# Shaping a nanobody against a LytTR-type domain

A phenylalanine sits on a loop of the target, just past the end of a strand and close to a helix. It marks the site examined here, on an HTH LytTR-type domain-containing protein from Echinicola. The binder is a 126-residue nanobody. All structures and binding outcomes below are computed, not measured.

Target sequence: MKYLFLKNETEAANIPMDTILSLEVKDYYLSCHTVCGRDFSCSRVLNEIEGELPAHFVRINRNTIVNLRKVQLVNFKERTVYMNENLAYQMAIRRMKTIRNAINEYESDRHDFGR

Starting nanobody: QVQLQESGGGLVAAGGSLRLSCAASGNISSIAYMGWYRQAPGKERELVASITIFGRTNYADSVKGRFTISRDNAKNTVYLAMASLKPEDTAVYYCAASTFYRFGGEAYFSDFYDYWGQGTQVTVSS

Structure prediction before any mutation:
């Protein structure tokens, strides 16, 4: 399955996972941010959605999951993940080791498969 | 917050070999990759080689096949093995570290180095 199904009180969408930049909890709602700039908001819990996502989606703090395929840059000193020039997130200090390990696994898998 | 200490420079005859070392200390968990730059008299500083914390490497065209960058994770040390040295390789060699990791499949060539060593002289006699 390469789609994430989300619904709210007014809409339902199958969102292609390779268009997803990030998933963020904001003002009590989960927002799915996509490359085209359209967001899908719903009341789902981030922990539940995390289990539906492939390994290249990484939880970087209590409110945010990022798609490593869409990350441009990580500043480890400032603990910042840049999805693009207008979208960035702070990594939680306690998750730094886990995040570095996840990036390592992602880079190894890409290298091994994507010759 | 990161300190870099180079060693291994010196005088060597053309065709010879040297190994430079760069030991990192301090807040080493913030380092995304390390590299070697060199500056010859009257020239601008140029990238020689870089290595990410995950082992991906990049080399300047002028040193490909002659130089090898490597990493000892246990010692937080990066090495530059230099073989088939030429007088043109004469320069001050600087160790540098960056806290920025760029995704993209290739070893990242970056101008964003946050920390620099004091440099070590390499002189190749003809």
């Amino acid at each position: 399955m390469k789609y994430l199904f989300l619904k709210n009180e007014t809409e339902a969408a199958n969102i292609p996972m390779d268009t997803i930049l990030s998933l963020e909890v904001k003002d009590y709602y989960l927002s799915c941010h996509t490359v085209c700039g359209r967001d899908f908001s719903c009341s789902r819990v981030l922990n539940e959605i995390e289990g539906e996502l492939p390994a290249h989606f990484v939880r970087i703090n209590r409110n945010t999951i990022v798609n490593l395929r869409k990350v441009q840059l990580v500043n480890f000193k400032e603990r910042t993940v840049y999805m693009n020039e207008n979208l960035a997130y702070q990594m939680a200090i306690r998750r730094m080791k886990t995040i570095r390990n996840a990036i390592n696994e992602y880079e190894s898998d890409r290298h091994d498969f994507g010759r | 917050q990161v300190q870099l200490q180079e060693s291994g420079g010196g005088l060597v005859a053309a065709g010879g070999s040297l190994r430079l070392s760069c030991a990192a200390s301090g807040n080493i968990s913030s380092i995304a990759y390390m590299g070697w730059y060199r500056q010859a008299p009257g020239k601008e500083r140029e990238l020689v080689a870089s290595i990410t914390i995950f082992g991906r490497t990049n080399y300047a065209d002028s040193v490909k096949g002659r130089f090898t960058i490597s990493r000892d994770n246990a010692k937080n040390t990066v090495y530059l093995a230099m073989a088939s040295l030429k007088p043109e390789d004469t320069a001050v060699y600087y160790c540098a570290a960056s806290t920025f990791y760029r995704f993209g499949g290739e070893a990242y060539f970056s101008d964003f180095y946050d920390y620099w060593g004091q440099g070590t002289q390499v002189t190749v006699s003809s």

Numbering runs sequentially along each chain, with no antibody scheme. That phenylalanine is the target's F76. In the starting design, CDR3 lies along target residues Q72 to F76, pairing backbone to backbone, while CDR1 and CDR2 reach the target helix carrying R100, I103 and E107. Each candidate edits the running best, which at first is this starting design.

1. Does the I53V variant bind the target less well than the running best? No, it is predicted to bind better. In CDR2, isoleucine only grazes target R100, while the shorter valine brushes both R100 and F76. Such light contacts do not clearly explain the gain. I53V is carried forward.

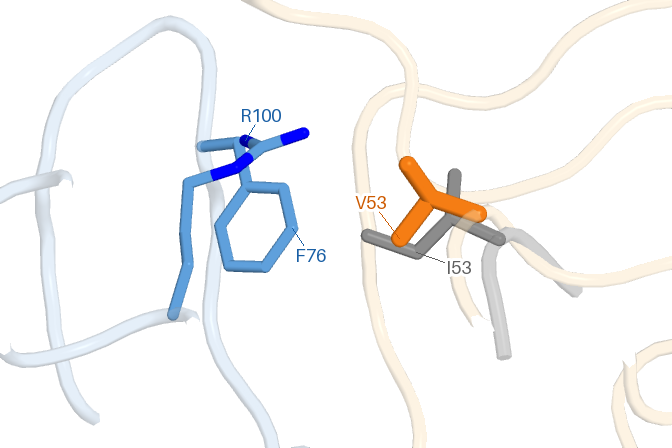
I53V beside target F76 and R100, with the old side chain in gray, the new one in orange and target residues in blue. These views use one predicted model apiece and draw its polar contacts as dashes; some don't hold up in repeat predictions, and the text doesn't count them.

2. How does G104E compare with the running best? It probably underperforms by a wide margin and is dropped. This CDR3 glycine lightly touches target E107 and R110, and with glutamate there the nanobody cannot be placed reliably. The loop may need glycine's flexibility, or the new charge may repel E107.

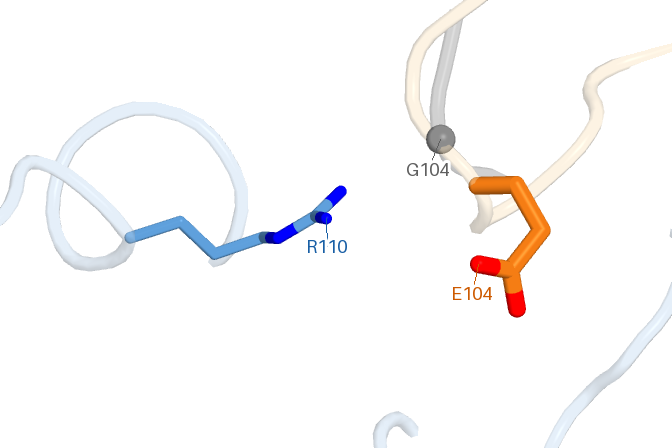
G104E beside target R110.

3. Could A32V cost the binder some of its grip? Yes, the modelled grip loosens, so alanine stays. Both side chains rest against target F76 from CDR1, but with valine, binder S30 loses target K77 and binder F103 loses target V74. The branched side chain may nudge its neighbours out of position.

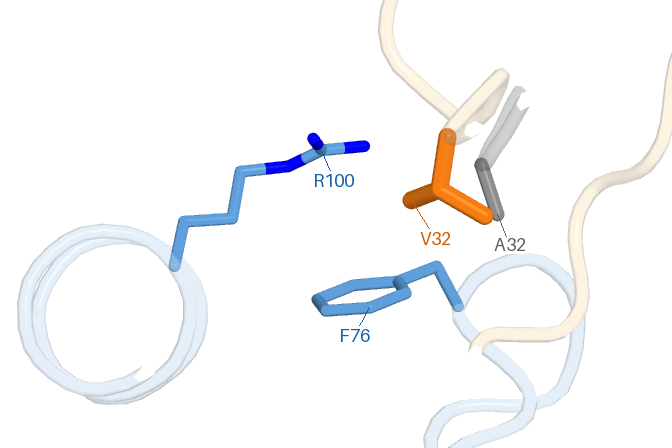
A32V with target F76 and R100.

4. Is binding stronger or weaker with F100Y+F103Y? It is predicted to be much weaker, and neither edit is kept. In CDR3, F100 lies against target L73 and N75, while F103 nestles among target V71, V74, I103 and Y106. The variant has no convincing binding arrangement. An added hydroxyl may be costly in such greasy surroundings, though either edit could be responsible.

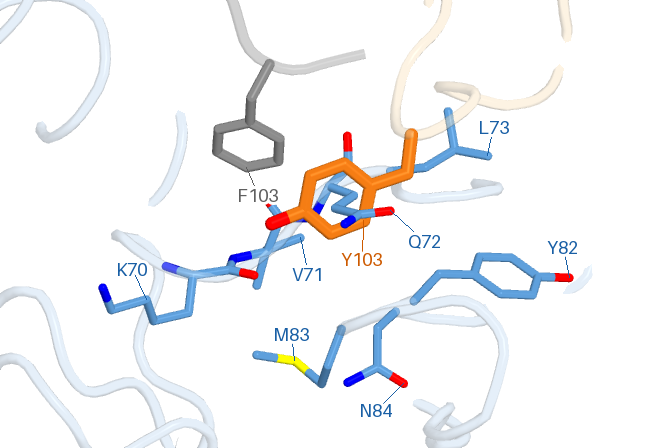
F103Y laid onto the earlier design's pose, with target residues including V71, Q72 and L73.

5. How does Y101K change affinity for the target? It is expected to lower it sharply, so tyrosine stays. This CDR3 residue pairs its backbone with target V74, leans on F76, I103 and E107, and hydrogen-bonds to E107. With lysine, no dependable complex emerges. A flexible, charged chain presumably cannot replace a broad ring with a polar tip.

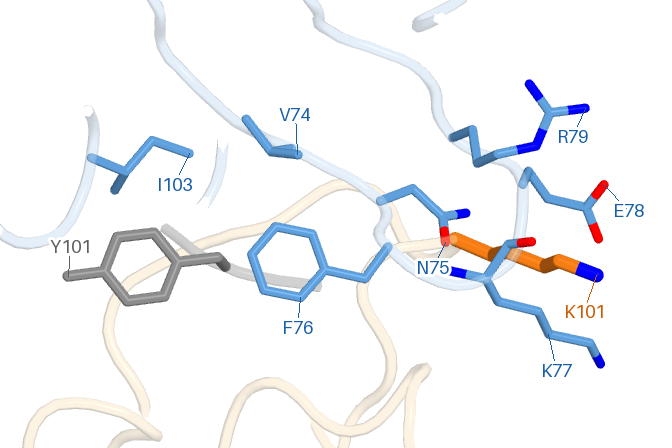
Y101K laid onto the earlier design's pose, with target residues including V74, F76 and I103.

6. Does the F54S variant bind less well than the running best? Yes, in the prediction, and it is set aside. The CDR2 phenylalanine covers R100, I103 and N104 on the target helix, whereas serine merely skims E107. Binder I31 gains a backbone hydrogen bond to target R100, and binder R56 a salt bridge with target E107, but binder S30 and F103 lose target K77 and V74, respectively. The new polar links apparently do not repay the lost packing.

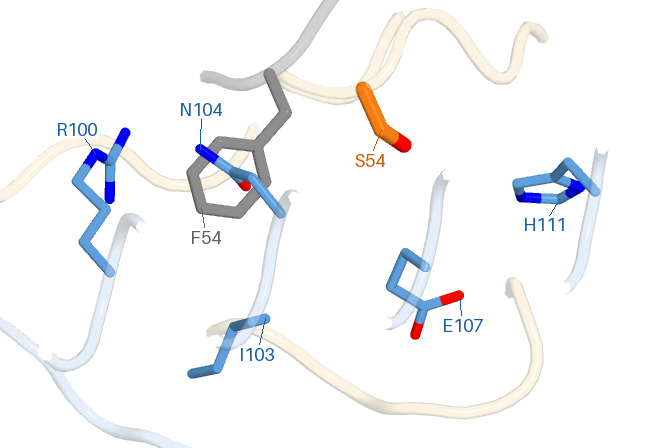
F54S with target R100, I103, N104, E107 and H111.

7. How does S30D measure up against the running best? It probably outperforms it. Serine and aspartate both sit against target K77 from CDR1. A negative charge near that lysine plausibly helps, although no salt bridge appears in the model. S30D joins I53V in the running best.

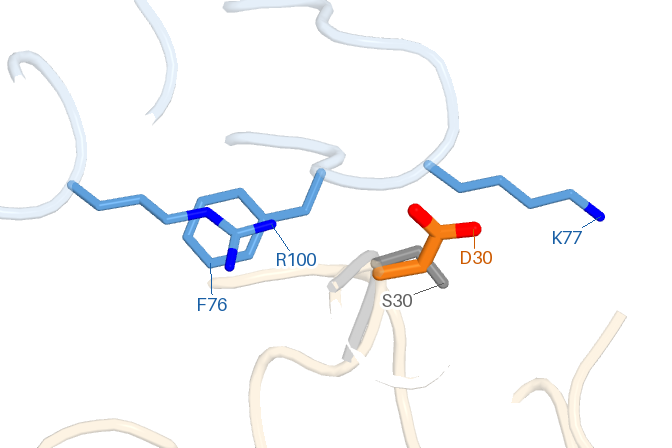
S30D with target F76, K77 and R100.

8. Could Y101T+R102S loosen the binder's hold? Yes, the computed hold is far weaker, and both edits are discarded. In CDR3, Y101 bridges the target's strand and helix while R102 lies against target L73. With both shortened, the nanobody's placement becomes uncertain. Losing the ring could be enough, given Y101K, but the share due to R102S is unknown.

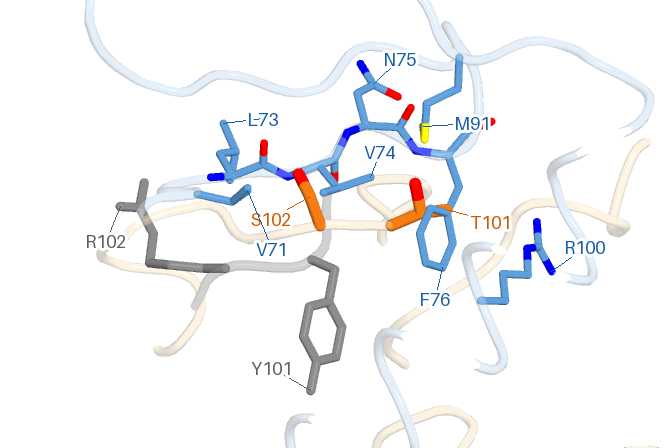
Y101T+R102S laid onto the earlier design's pose, with target residues including L73, V74 and F76.

9. Which word fits binding with S29N+F103A, stronger or weaker? Weaker, by a large predicted margin, so the running best stands. In CDR1, S29 hydrogen-bonds through its backbone to target R100. Binder F103 fills a pocket lined by target L68, V71, Q72, V74, I103 and Y106. The variant finds no reliable fit. Emptying the pocket seems the likelier cause, but this candidate does not separate the edits.

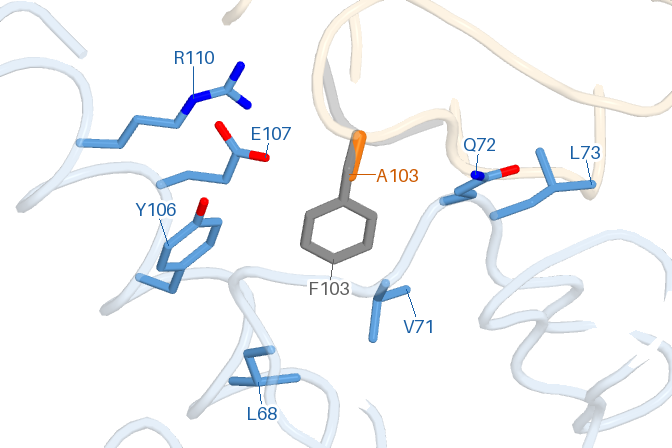
F103A with target residues including L68, V71, Q72 and Y106.

10. What does D30E+D111E do to affinity? It is predicted to raise it. Both edits lengthen an acidic side chain by one carbon. Binder E30 stays against target K77, as aspartate did, and CDR3 position 111 has no lasting target contact before or after. The contacts do not reveal which edit helps or why. Both are carried forward.

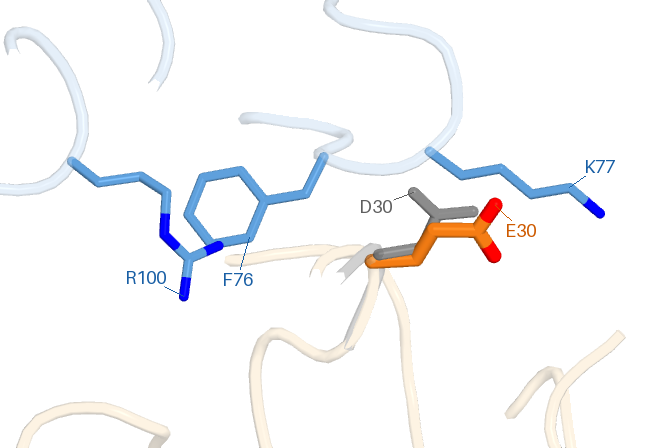
D30E with target F76, K77 and R100.

11. Does the Y115W variant bind less well than the running best? Yes, its modelled binding is poorer, and tyrosine is retained. At the end of CDR3, Y115 just reaches target K77, while the bulkier tryptophan makes no consistent contact. So faint a touch hardly explains the result.

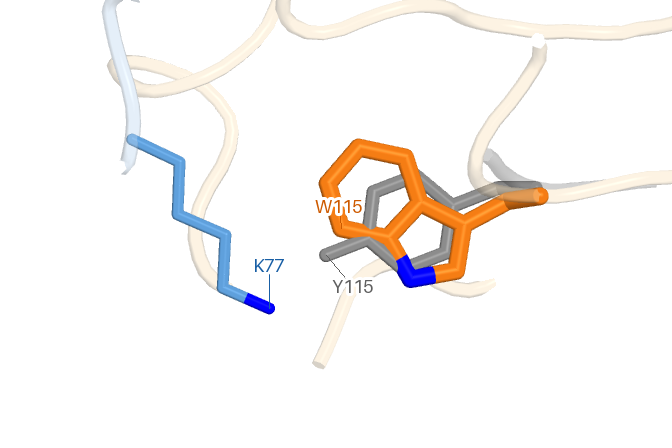
Y115W beside target K77.

12. How does F103L fare against the running best? It probably matches it and is not adopted. Leucine keeps the backbone pairing with target Q72 and still presses against V71 and Y106, but gives up the ring's packing with L68, Q72, V74 and I103. Binder R56 also settles against target E107. This suggests that a sizeable hydrophobic side chain can serve here without being aromatic.

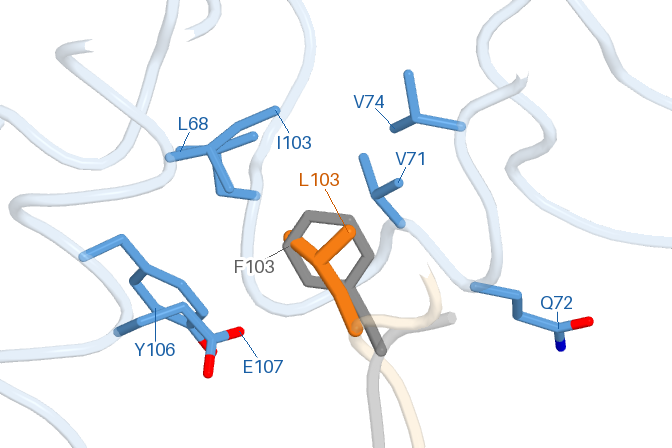
F103L with target residues including L68, V71, Q72 and Y106.

13. Could G104W cost the binder some grip? Yes, the predicted grip slackens, so glycine remains. Where glycine only brushes target R110, tryptophan lies against target R69 and Q72 and hydrogen-bonds to the backbone of V71. Binder F103 gains a backbone hydrogen bond to target R110 but loses V74. Since glutamate also hurts here, the loop may depend on glycine's small size or backbone freedom more than it benefits from added contacts.

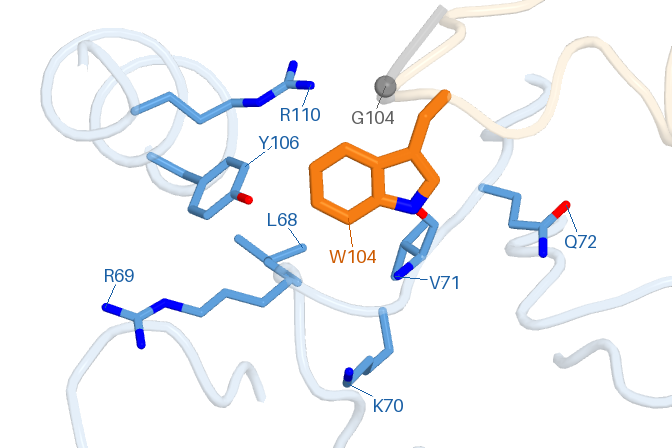
G104W with target residues including R69, V71, Q72 and R110.

14. Is the F103G variant's binding stronger or weaker? Far weaker, as computed, and the edit is dropped. Glycine offers no side chain to the target pocket around V71 and Y106, and no trustworthy binding position remains. Set beside F103L, this single edit suggests that hydrophobic bulk here anchors CDR3.

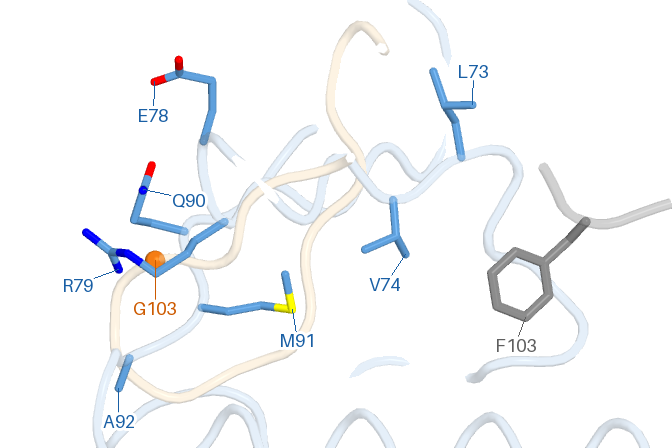
F103G laid onto the earlier design's pose, with target residues including L73 and V74.

15. How does V53F+A107P change affinity? It is expected to raise it. Valine only grazes target F76 and R100, whereas phenylalanine sits firmly against both and reaches I103. Binder F54 shifts from target I103 to E107, binder I31 gains a backbone hydrogen bond to target R100, and binder T99 loses a hydrogen bond to target N75. CDR3 position 107 makes no stable contact as alanine or proline. The ring may fill spare room and proline may stiffen the loop, but neither is tested alone. Both are kept.

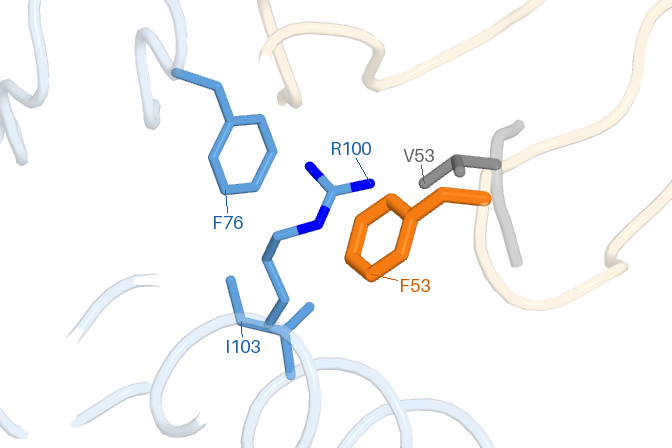
V53F with target F76, R100 and I103.

16. Does the E30D+G105S variant bind less well than the running best? No, it is predicted to bind about as well, and the running best is unchanged. Either acid at binder position 30 rests against target K77, while CDR3 position 105 has no persistent contact as glycine or serine. The acid's length may matter little, unless the two edits offset each other.

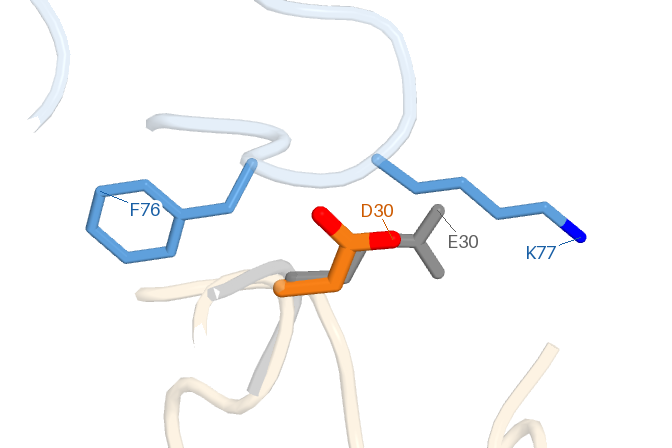
E30D with target F76 and K77.

The best design overall is candidate 15, which carries S30E+I53F+A107P+D111E relative to the start. It is predicted to bind far better than the starting nanobody, with a confidently modelled interface.

Final nanobody: QVQLQESGGGLVAAGGSLRLSCAASGNISEIAYMGWYRQAPGKERELVASITFFGRTNYADSVKGRFTISRDNAKNTVYLAMASLKPEDTAVYYCAASTFYRFGGEPYFSEFYDYWGQGTQVTVSS

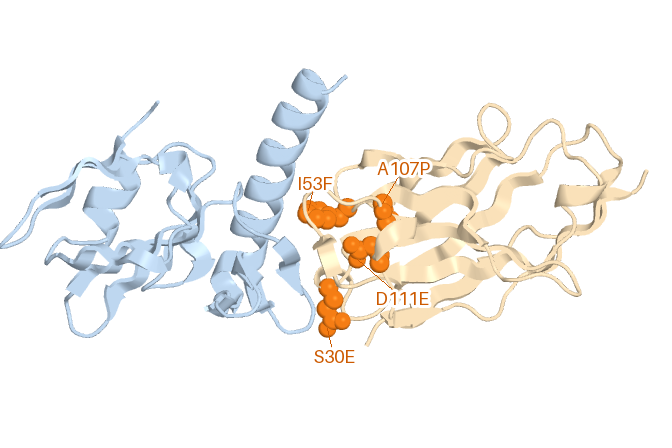
The whole final complex, with the target in pale blue, the binder in pale orange and side chains that differ from the start as orange spheres.

The predictions favor a binder whose CDR3 follows the target strand, with the backbones of T99, Y101 and F103 pairing with target F76, V74 and Q72. Binder position 101 does best with tyrosine, which reaches target I103 and E107. Position 103 needs a substantial hydrophobic side chain, phenylalanine or leucine, against target V71 and Y106.

Around that core, the predictions favor an acid at binder position 30 beside target K77, a small alanine at 32 against target F76, and phenylalanine at 54 on the target helix. Phenylalanine also fits at 53, though its gain is seen only together with A107P. They argue against stripping the bulk from binder positions 54 or 103, replacing Y101 with lysine, enlarging A32 or Y115, and trading G104 for a large or acidic residue.